Substitutions in a nanobody against BamE

The target is outer membrane protein assembly factor BamE, from Enterobacterales: IVSEEALAQVRPGNSQDQVLVALGTPTTISTISGDVFYYINEKQTRSYLFQPLRTVERNVIAVYFTRERKVERIANYGLQD

The starting nanobody, numbered sequentially along the chain, is: QVQLQESGGGLVQAGGSLRLSCAASGSGFRVLAMGWYRQAPGKEREFVATITSGGRTNYADSVKGRFTISRDNAKNTVYLQMNSLKPEDTAVYYCAVLVLIYSSGEKYEYYWGQGTQVTVSS

Predicted structure:
């Protein structure tokens, strides 16, 4: 789970290694038209034993990189933006 | 909307000091980090310093020990105290802020100032 304190340390011009130190390993990476690190945060809940986990909140944090593999921008996507 | 107002640039002799400030104003946002970048003619914009809302600072190696970043959370204002200035510090200095915007489902956004010129004469 990516905290707001961790996100505050990510800035334009950071290397990918600096992002890994700050945010940890991304959930997934896209490399199609430039590198993007995706971090999926899910909040799950269960009322009592033997019920399956149910996702109640989900957001995706995307860190976009330039062609030089430096941070360009951050986006946050919820279930309903 | 977020608006940034930079001030404090100017002309100074080598060895002198300047203090830059940048205030973030508007509504519907919260500041997560503020900082400074600079760009000299013909060069790429480079990182100078940042400070997070929690007070964590980071500096480029070229300015460590000479520049100090600080902030006033109540005023959403960041300051850069620049001491022992050198001609190579000559650049346009840009304020940069990372904000959380509430009005669009809580989006993170970087905002940039228009820049203030710092010229250090030899």

Every structure and binding change here is computed rather than measured.

Will BamE be bound less tightly after Leu98Phe, Ile101Asp, Ser103Asp and Lys107Pro, all in the nanobody's CDR3 loop? Leu98 grazes the target's Leu7, Ala8 and Val10, Lys107 grazes its Asn76, and the other two make no steady contact.

Prediction: Yes, less tightly, and no reliable complex emerges. Two new negative charges or a backbone-constraining proline may disturb the loop, but the four effects cannot be separated. The starting design remains the parent sequence.

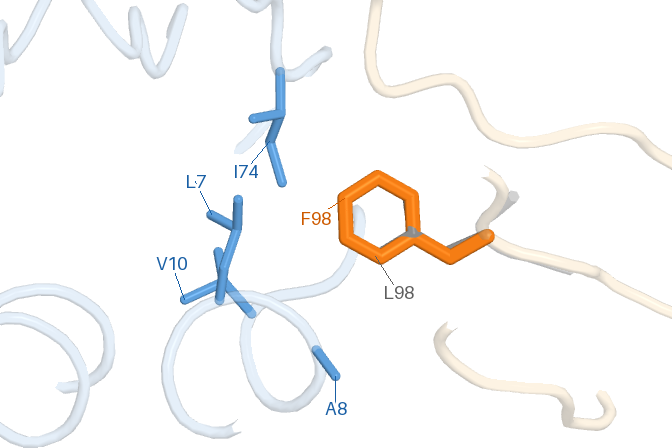
Leu98Phe near the target's Leu7, Ala8, Val10 and Ile74, with the old side chain gray, the new one orange and target residues blue. Dashes in these pictures mark polar contacts in a single prediction; the text follows the consensus of the predictions, so the two can differ.

How does binding shift, if at all, with Tyr110Phe? This CDR3 tyrosine hydrogen-bonds to the backbone of the target's Val10 and lies against its Arg11, Pro12, Arg73 and Ile74.

Prediction: It shifts sharply downward, leaving no dependable pose. Phenylalanine keeps the ring but lacks the hydroxyl, so this parent sequence probably relies on the hydrogen bond.

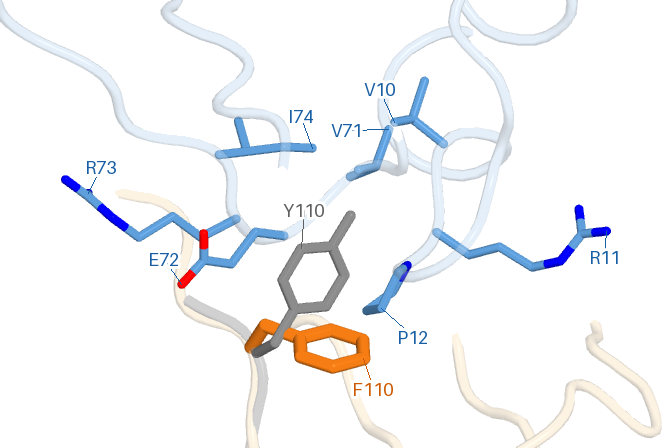
Tyr110Phe overlaid on the parent's pose, near the target's Val10, Arg11, Pro12 and Ile74.

Is complex formation favored or disfavored by Tyr110Ile, which replaces the same tyrosine between the target's Val10–Pro12 loop and Arg73–Ile74 strand?

Prediction: Strongly disfavored, with no clear docking position. Isoleucine is hydrophobic, but its short, branched side chain probably cannot span both surfaces as a ring does.

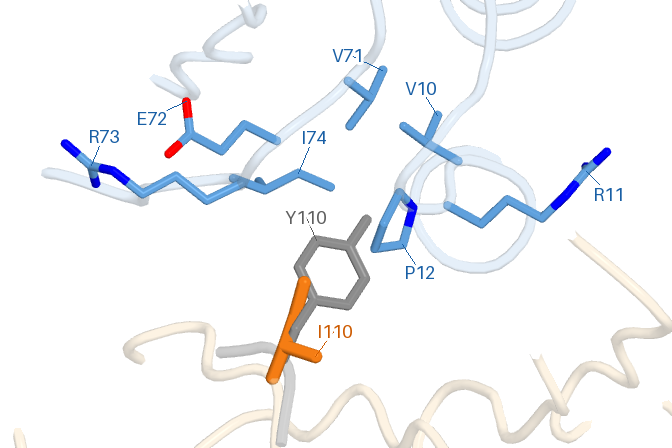
Tyr110Ile overlaid on the parent's pose, near the target's Val10, Pro12, Arg73 and Ile74.

Does binding go down after Arg30Lys, Lys107Tyr, Tyr108Thr and Tyr110Phe? Arg30, in CDR1, forms a salt bridge with the target's Glu4. Lys107 brushes Asn76, Tyr108 rests on Leu7 and Asn76, and Tyr110 bonds to Val10.

Prediction: Yes, it goes far down, and the pose is uncertain. Tyr110Phe is already damaging alone, so we learn little about the other three.

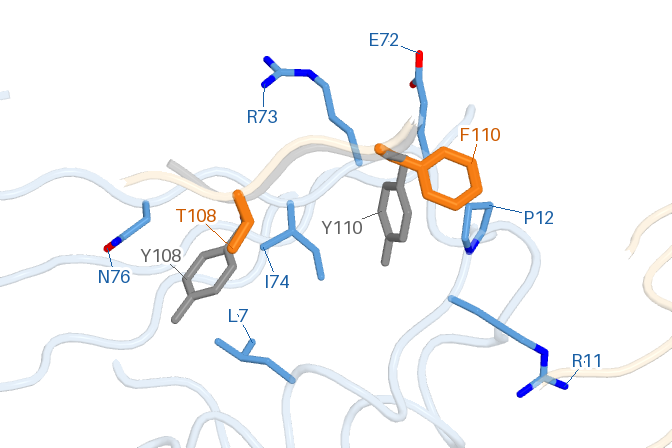
Tyr110Phe and Tyr108Thr overlaid on the parent's pose, near the target's Leu7, Pro12, Ile74 and Asn76.

Will the target be held less tightly after Arg30Tyr alone, at the residue that pairs with its Glu4?

Prediction: Yes, much less tightly, with no convincing complex. Tyrosine cannot offer glutamate a positive charge, which suggests that the salt bridge helps anchor CDR1 to the target's helix.

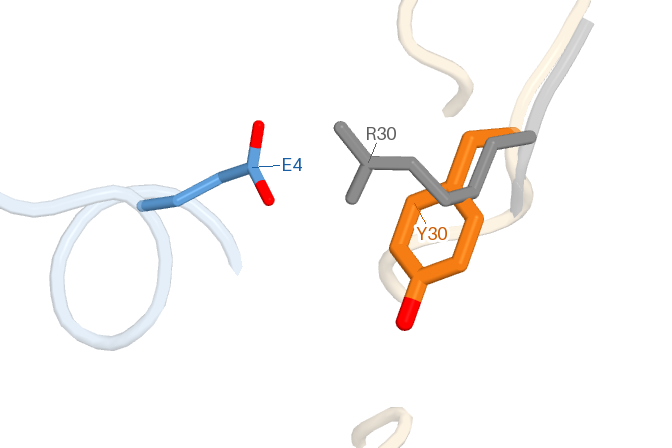
Arg30Tyr overlaid on the parent's pose, beside the target's Glu4.

Which way does binding move with Arg56Phe, Ser104Asp, Gly105Ser and Tyr110Asn? Arg56, in CDR2, lies against the target's Gln9 and hydrogen-bonds to it. Ser104 and Gly105 have no lasting contacts, while Tyr110 spans the target's loop and strand.

Prediction: Steeply downward, and the mutant finds no settled pose. A small, polar asparagine in place of the ring at 110 is a plausible cause, though it is not tested alone.

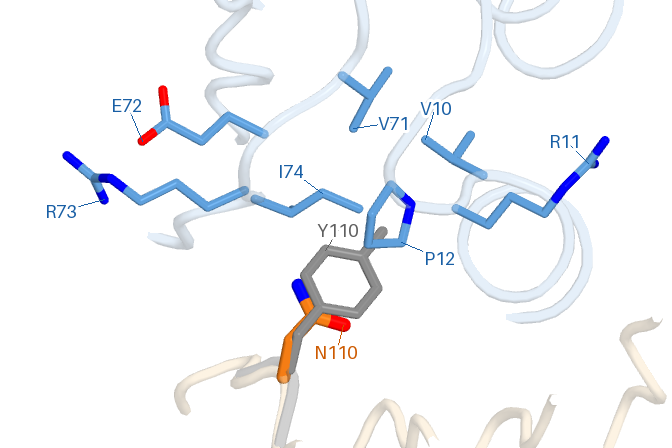
Tyr110Asn overlaid on the parent's pose, near the target's Val10, Arg11, Pro12 and Ile74.

Does Leu98Asp favor or disfavor the complex? Leu98 only just reaches the target's Leu7, Ala8 and Val10.

Prediction: It heavily disfavors it, and no trustworthy pose remains. Those neighbors are all nonpolar, so aspartate would probably give up water without gaining a charged partner. Even a lightly touching position can be choosy.

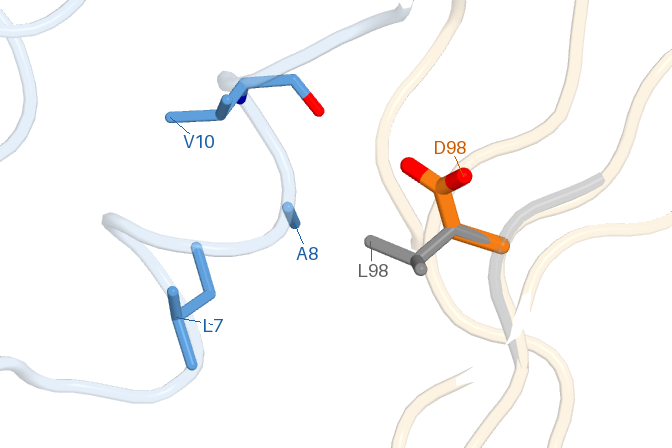
Leu98Asp overlaid on the parent's pose, near the target's Leu7, Ala8 and Val10.

After Arg30Leu, Leu32Phe, Gly105Tyr and Tyr108His, does binding fall? In CDR1, Arg30 pairs with the target's Glu4 and Leu32 leans on it. Gly105 has no regular partner, and Tyr108 covers Leu7 and Asn76.

Prediction: Yes, it falls a long way, with no reliable placement. Leucine cannot form the salt bridge, echoing Arg30Tyr, but the other substitutions may also contribute.

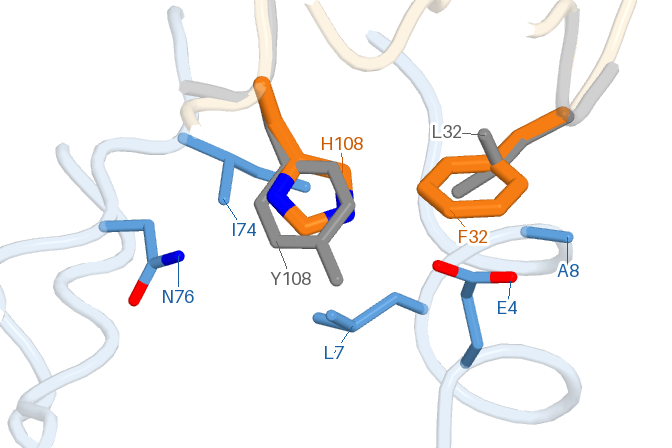
Tyr108His and Leu32Phe overlaid on the parent's pose, near the target's Glu4, Leu7, Ala8 and Asn76.

Will binding be looser after Thr52Val, Glu106Met, Tyr108Ser and Tyr110His? Thr52, in CDR2, touches the target's Ala8, and Glu106 hydrogen-bonds through its backbone to Asn76. The two tyrosines cover a patch that includes Leu7, Pro12 and Ile74.

Prediction: Yes, far looser, and the docking is unresolved. Making both tyrosines smaller and more polar probably uncovers that hydrophobic patch, although no single substitution can be blamed.

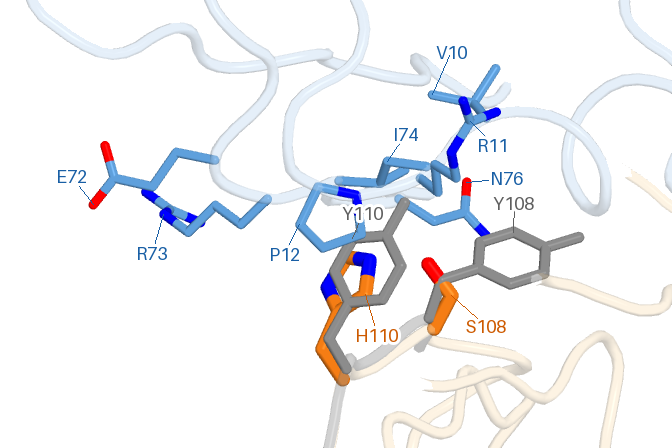
Tyr110His and Tyr108Ser overlaid on the parent's pose, near the target's Pro12, Ile74 and Asn76.

How does binding respond to Tyr110Arg, where the tyrosine's neighbors on the target include Arg11, Pro12, Arg73 and Ile74?

Prediction: It drops sharply, without a credible pose. The ring and its hydroxyl are gone, and the new positive charge would probably be repelled by the two target arginines.

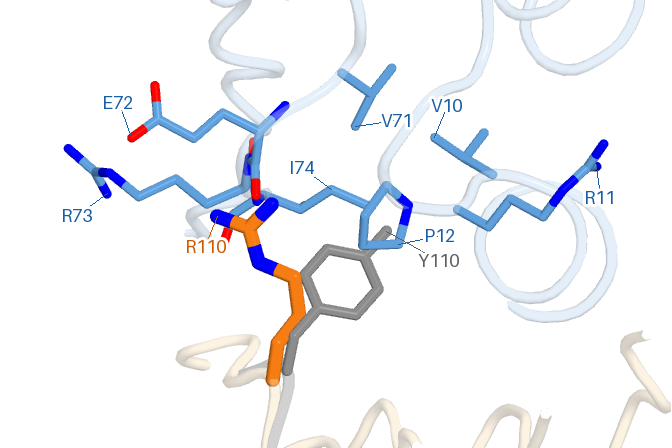
Tyr110Arg overlaid on the parent's pose, near the target's Arg11, Pro12, Arg73 and Ile74.

Is complex formation favored or disfavored by Arg56Trp? Arg56 both touches the target's Gln9 and hydrogen-bonds to it.

Prediction: Favored. Trp56 loses the hydrogen bond but still rests against Gln9. A broad, rigid ring may cover the glutamine better than a flexible arginine does, though the contacts alone do not explain the gain. This mutant becomes the parent sequence.

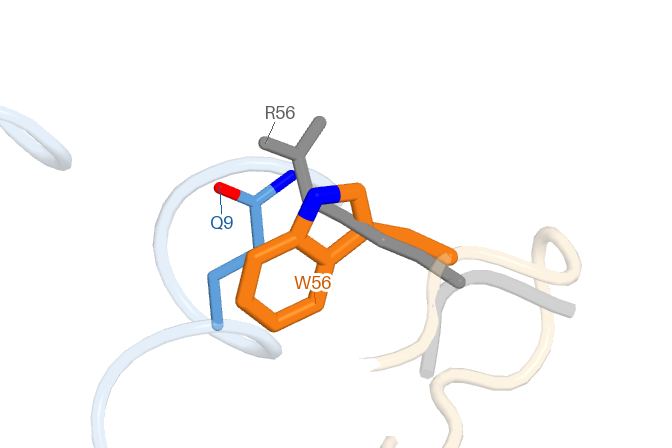
Arg56Trp beside the target's Gln9.

Does binding go down after Trp56Arg, Ser103Gly, Tyr108Ser and Tyr110Phe? Trp56 lies on the target's Gln9, Ser103 has no stable contact, and Tyr110 bonds to Val10. In this parent sequence, Tyr108 reaches Ile61 and Ile74 as well as Leu7 and Asn76.

Prediction: Yes, it goes far down, with no dependable complex. The mutant gives up the helpful tryptophan, the ring at 108 and the hydroxyl at 110, and each loss may matter.

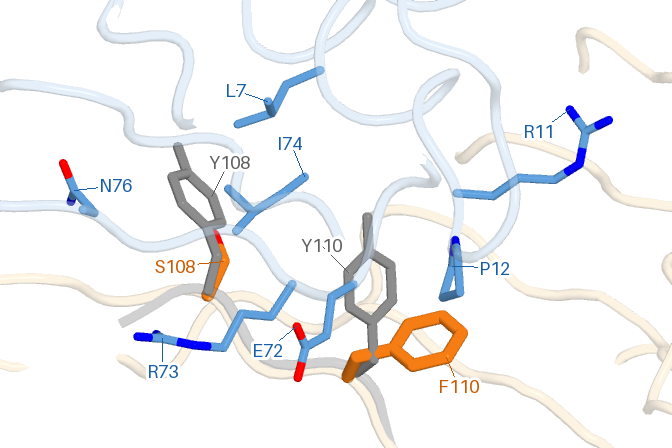
Tyr110Phe and Tyr108Ser overlaid on the parent's pose, near the target's Leu7, Pro12, Ile74 and Asn76.

With Trp56 in place, will BamE be bound less tightly after Tyr110Phe alone? The tyrosine still hydrogen-bonds to the backbone of the target's Val10.

Prediction: Yes, much less tightly, and the pose is again uncertain. Trp56 apparently cannot make up for the missing hydroxyl.

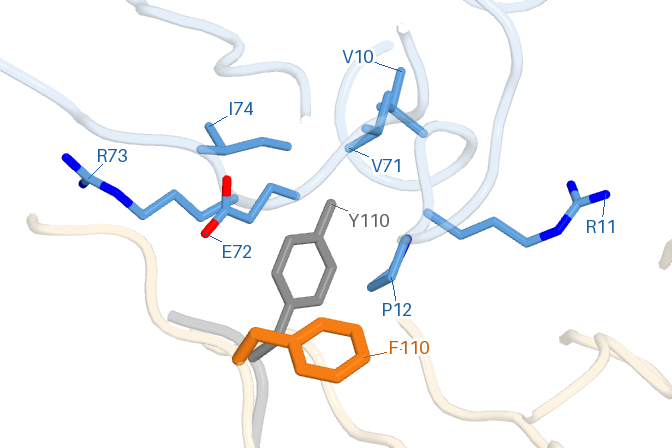
Tyr110Phe overlaid on the parent's pose, near the target's Val10, Arg11, Pro12 and Arg73.

How does binding shift with Leu98Arg, Ser104Asp, Tyr108Asp and Tyr110Phe? Leu98 skims the target's Leu7, Ala8 and Val10, and Ser104 has no steady partner. Tyr108 covers Leu7, Ile61, Ile74 and Asn76, and Tyr110 bonds to Val10.

Prediction: It shifts far downward, with no well-defined complex. Charges at 98 and 108 would face mostly nonpolar surface, probably compounding the loss of the hydroxyl.

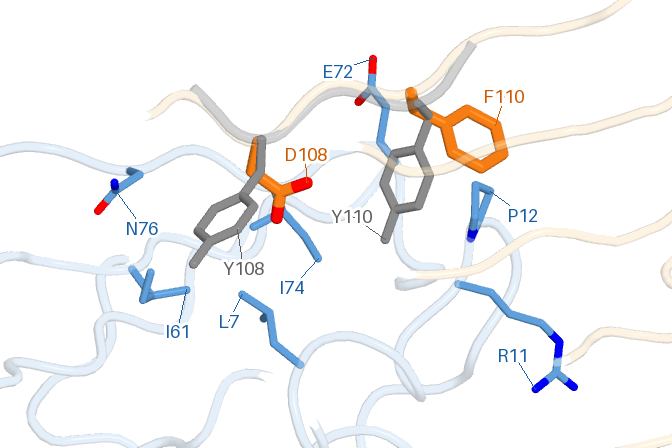
Tyr110Phe and Tyr108Asp overlaid on the parent's pose, near the target's Leu7, Pro12, Ile61 and Ile74.

Is the complex favored or disfavored by Asn58Asp, Leu98Phe, Glu106Asn and Tyr110Phe? Asn58, in CDR2, grazes the target's Arg11, and Leu98 grazes Leu7, Ala8 and Val10. Glu106 holds Asn76 by a backbone hydrogen bond, and Tyr110 bonds to Val10.

Prediction: Favored. Asp58 forms a salt bridge with Arg11, and Phe98 sits against Leu7, Ala8 and Ile74. Asn106 keeps the backbone bond, which needs no particular side chain. Phe110 loses the bond to Val10 but stays against Arg11, Pro12, Arg73 and Ile74. Meanwhile, the nanobody's Leu32 gains a contact with Ala8 as its Ala33 loses one.

Tyr110Phe is costly alone, and Leu98Phe belonged to an earlier unfavorable combination, so context matters. The new charge pair and fuller hydrophobic packing plausibly make the hydroxyl dispensable, but no one substitution can take the credit. All four enter the parent sequence.

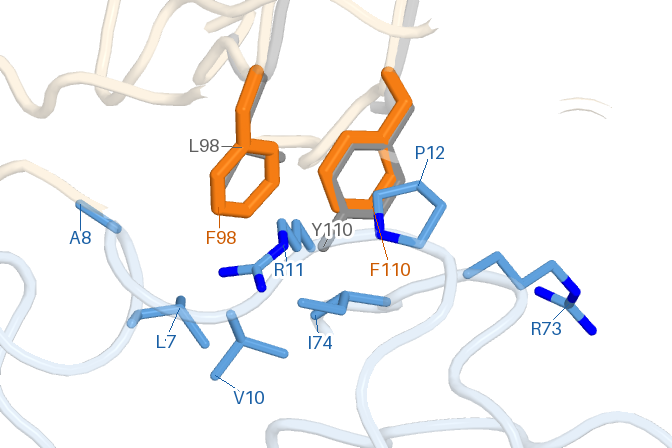
Tyr110Phe and Leu98Phe near the target's Leu7, Ala8, Arg11, Pro12 and Ile74.

Does binding fall after Leu32Glu, Trp56Leu, Tyr108His and Phe110Leu? Leu32 touches the target's Glu4 and Ala8, and Trp56 touches Gln9. Tyr108 covers Leu7, Ile61, Ile74 and Asn76, while Phe110 covers Arg11, Pro12, Arg73 and Ile74.

Prediction: Yes, it falls steeply, leaving no reliable pose. Glu32 may repel the target's Glu4, and three large aromatic side chains shrink at once. Their shares of the loss are unknown.

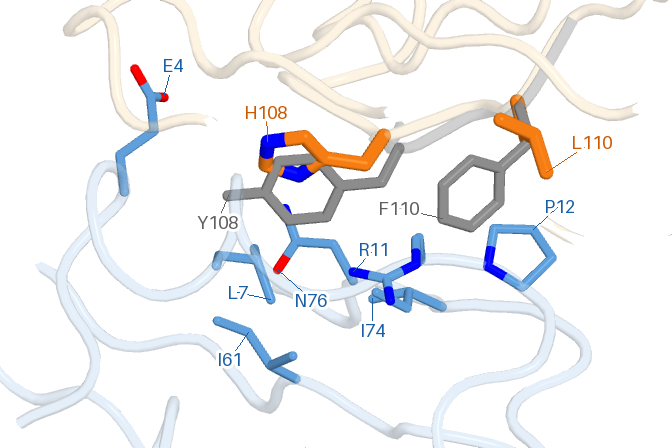
Phe110Leu and Tyr108His overlaid on the parent's pose, near the target's Leu7, Pro12, Ile61 and Ile74.

Will the target be held less tightly after Thr52Phe? Thr52 now rests against its Ala8 and Gln9.

Prediction: Yes, far less tightly, with no convincing placement. Threonine already reaches the helix, so there is probably no room for a phenyl ring.

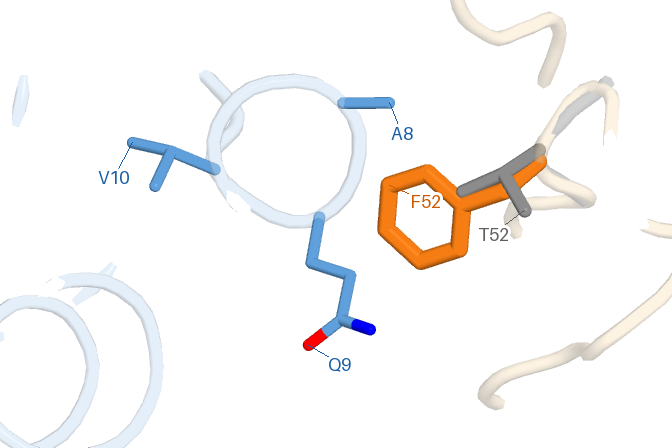
Thr52Phe overlaid on the parent's pose, near the target's Ala8, Gln9 and Val10.

Which way does binding move with Leu100Pro? This CDR3 leucine only brushes the target's Glu4.

Prediction: Sharply downward. Pro100 makes no steady contact, but losing so light a touch hardly explains the drop. Proline restricts the backbone and lacks an amide hydrogen, so it may distort the loop that positions Phe98, Tyr108 and Phe110.

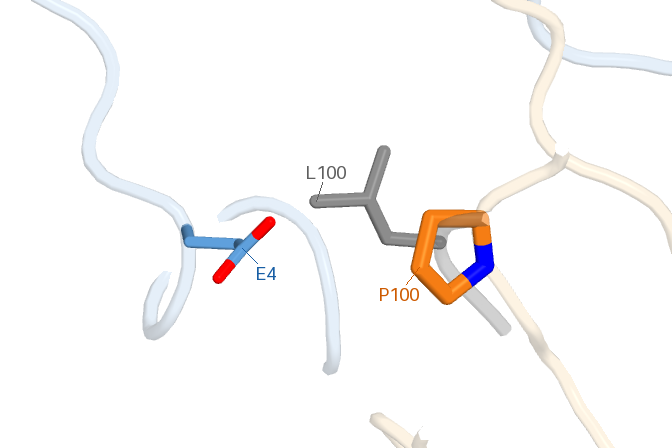
Leu100Pro near the target's Glu4.

The best design overall carries Arg56Trp, Asn58Asp, Leu98Phe, Glu106Asn and Tyr110Phe. It is predicted to bind far better than the starting nanobody, with a confidently modelled interface.

Its sequence is: QVQLQESGGGLVQAGGSLRLSCAASGSGFRVLAMGWYRQAPGKEREFVATITSGGWTDYADSVKGRFTISRDNAKNTVYLQMNSLKPEDTAVYYCAVFVLIYSSGNKYEFYWGQGTQVTVSS

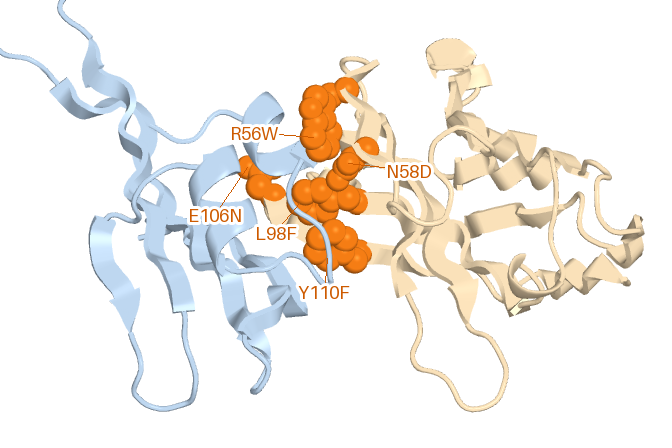
The whole final complex, with BamE pale blue, the nanobody pale orange and the side chains that differ from the start as orange spheres.

So what does BamE want from a binder? The predictions favor aromatic CDR3 side chains over its largely nonpolar patch: Phe98 on Leu7, Ala8 and Ile74, Tyr108 on Leu7, Ile61, Ile74 and Asn76, and a ring at 110 on Arg11, Pro12, Arg73 and Ile74. That ring is best left as tyrosine unless phenylalanine comes with support like that in the best design. Position 108 was never changed alone, so the case for its tyrosine is less direct.

Around this patch, the predictions favor complementary charges, with the nanobody's Arg30 facing Glu4 and its Asp58 facing Arg11. They also favor tryptophan at 56 against Gln9 and a small residue at 52 against the helix. The modelled interface is completed by Leu32 on Glu4 and Ala8, the backbone bond from 106 to Asn76, and three framework residues that were never varied: Tyr37 bonding to the backbone of Pro12, Trp112 resting on that proline, and Phe47 resting on Arg11.

The predictions argue against charge at 98, a non-aromatic residue at 110, loss of the positive charge at 30, bulk at 52 and proline at 100.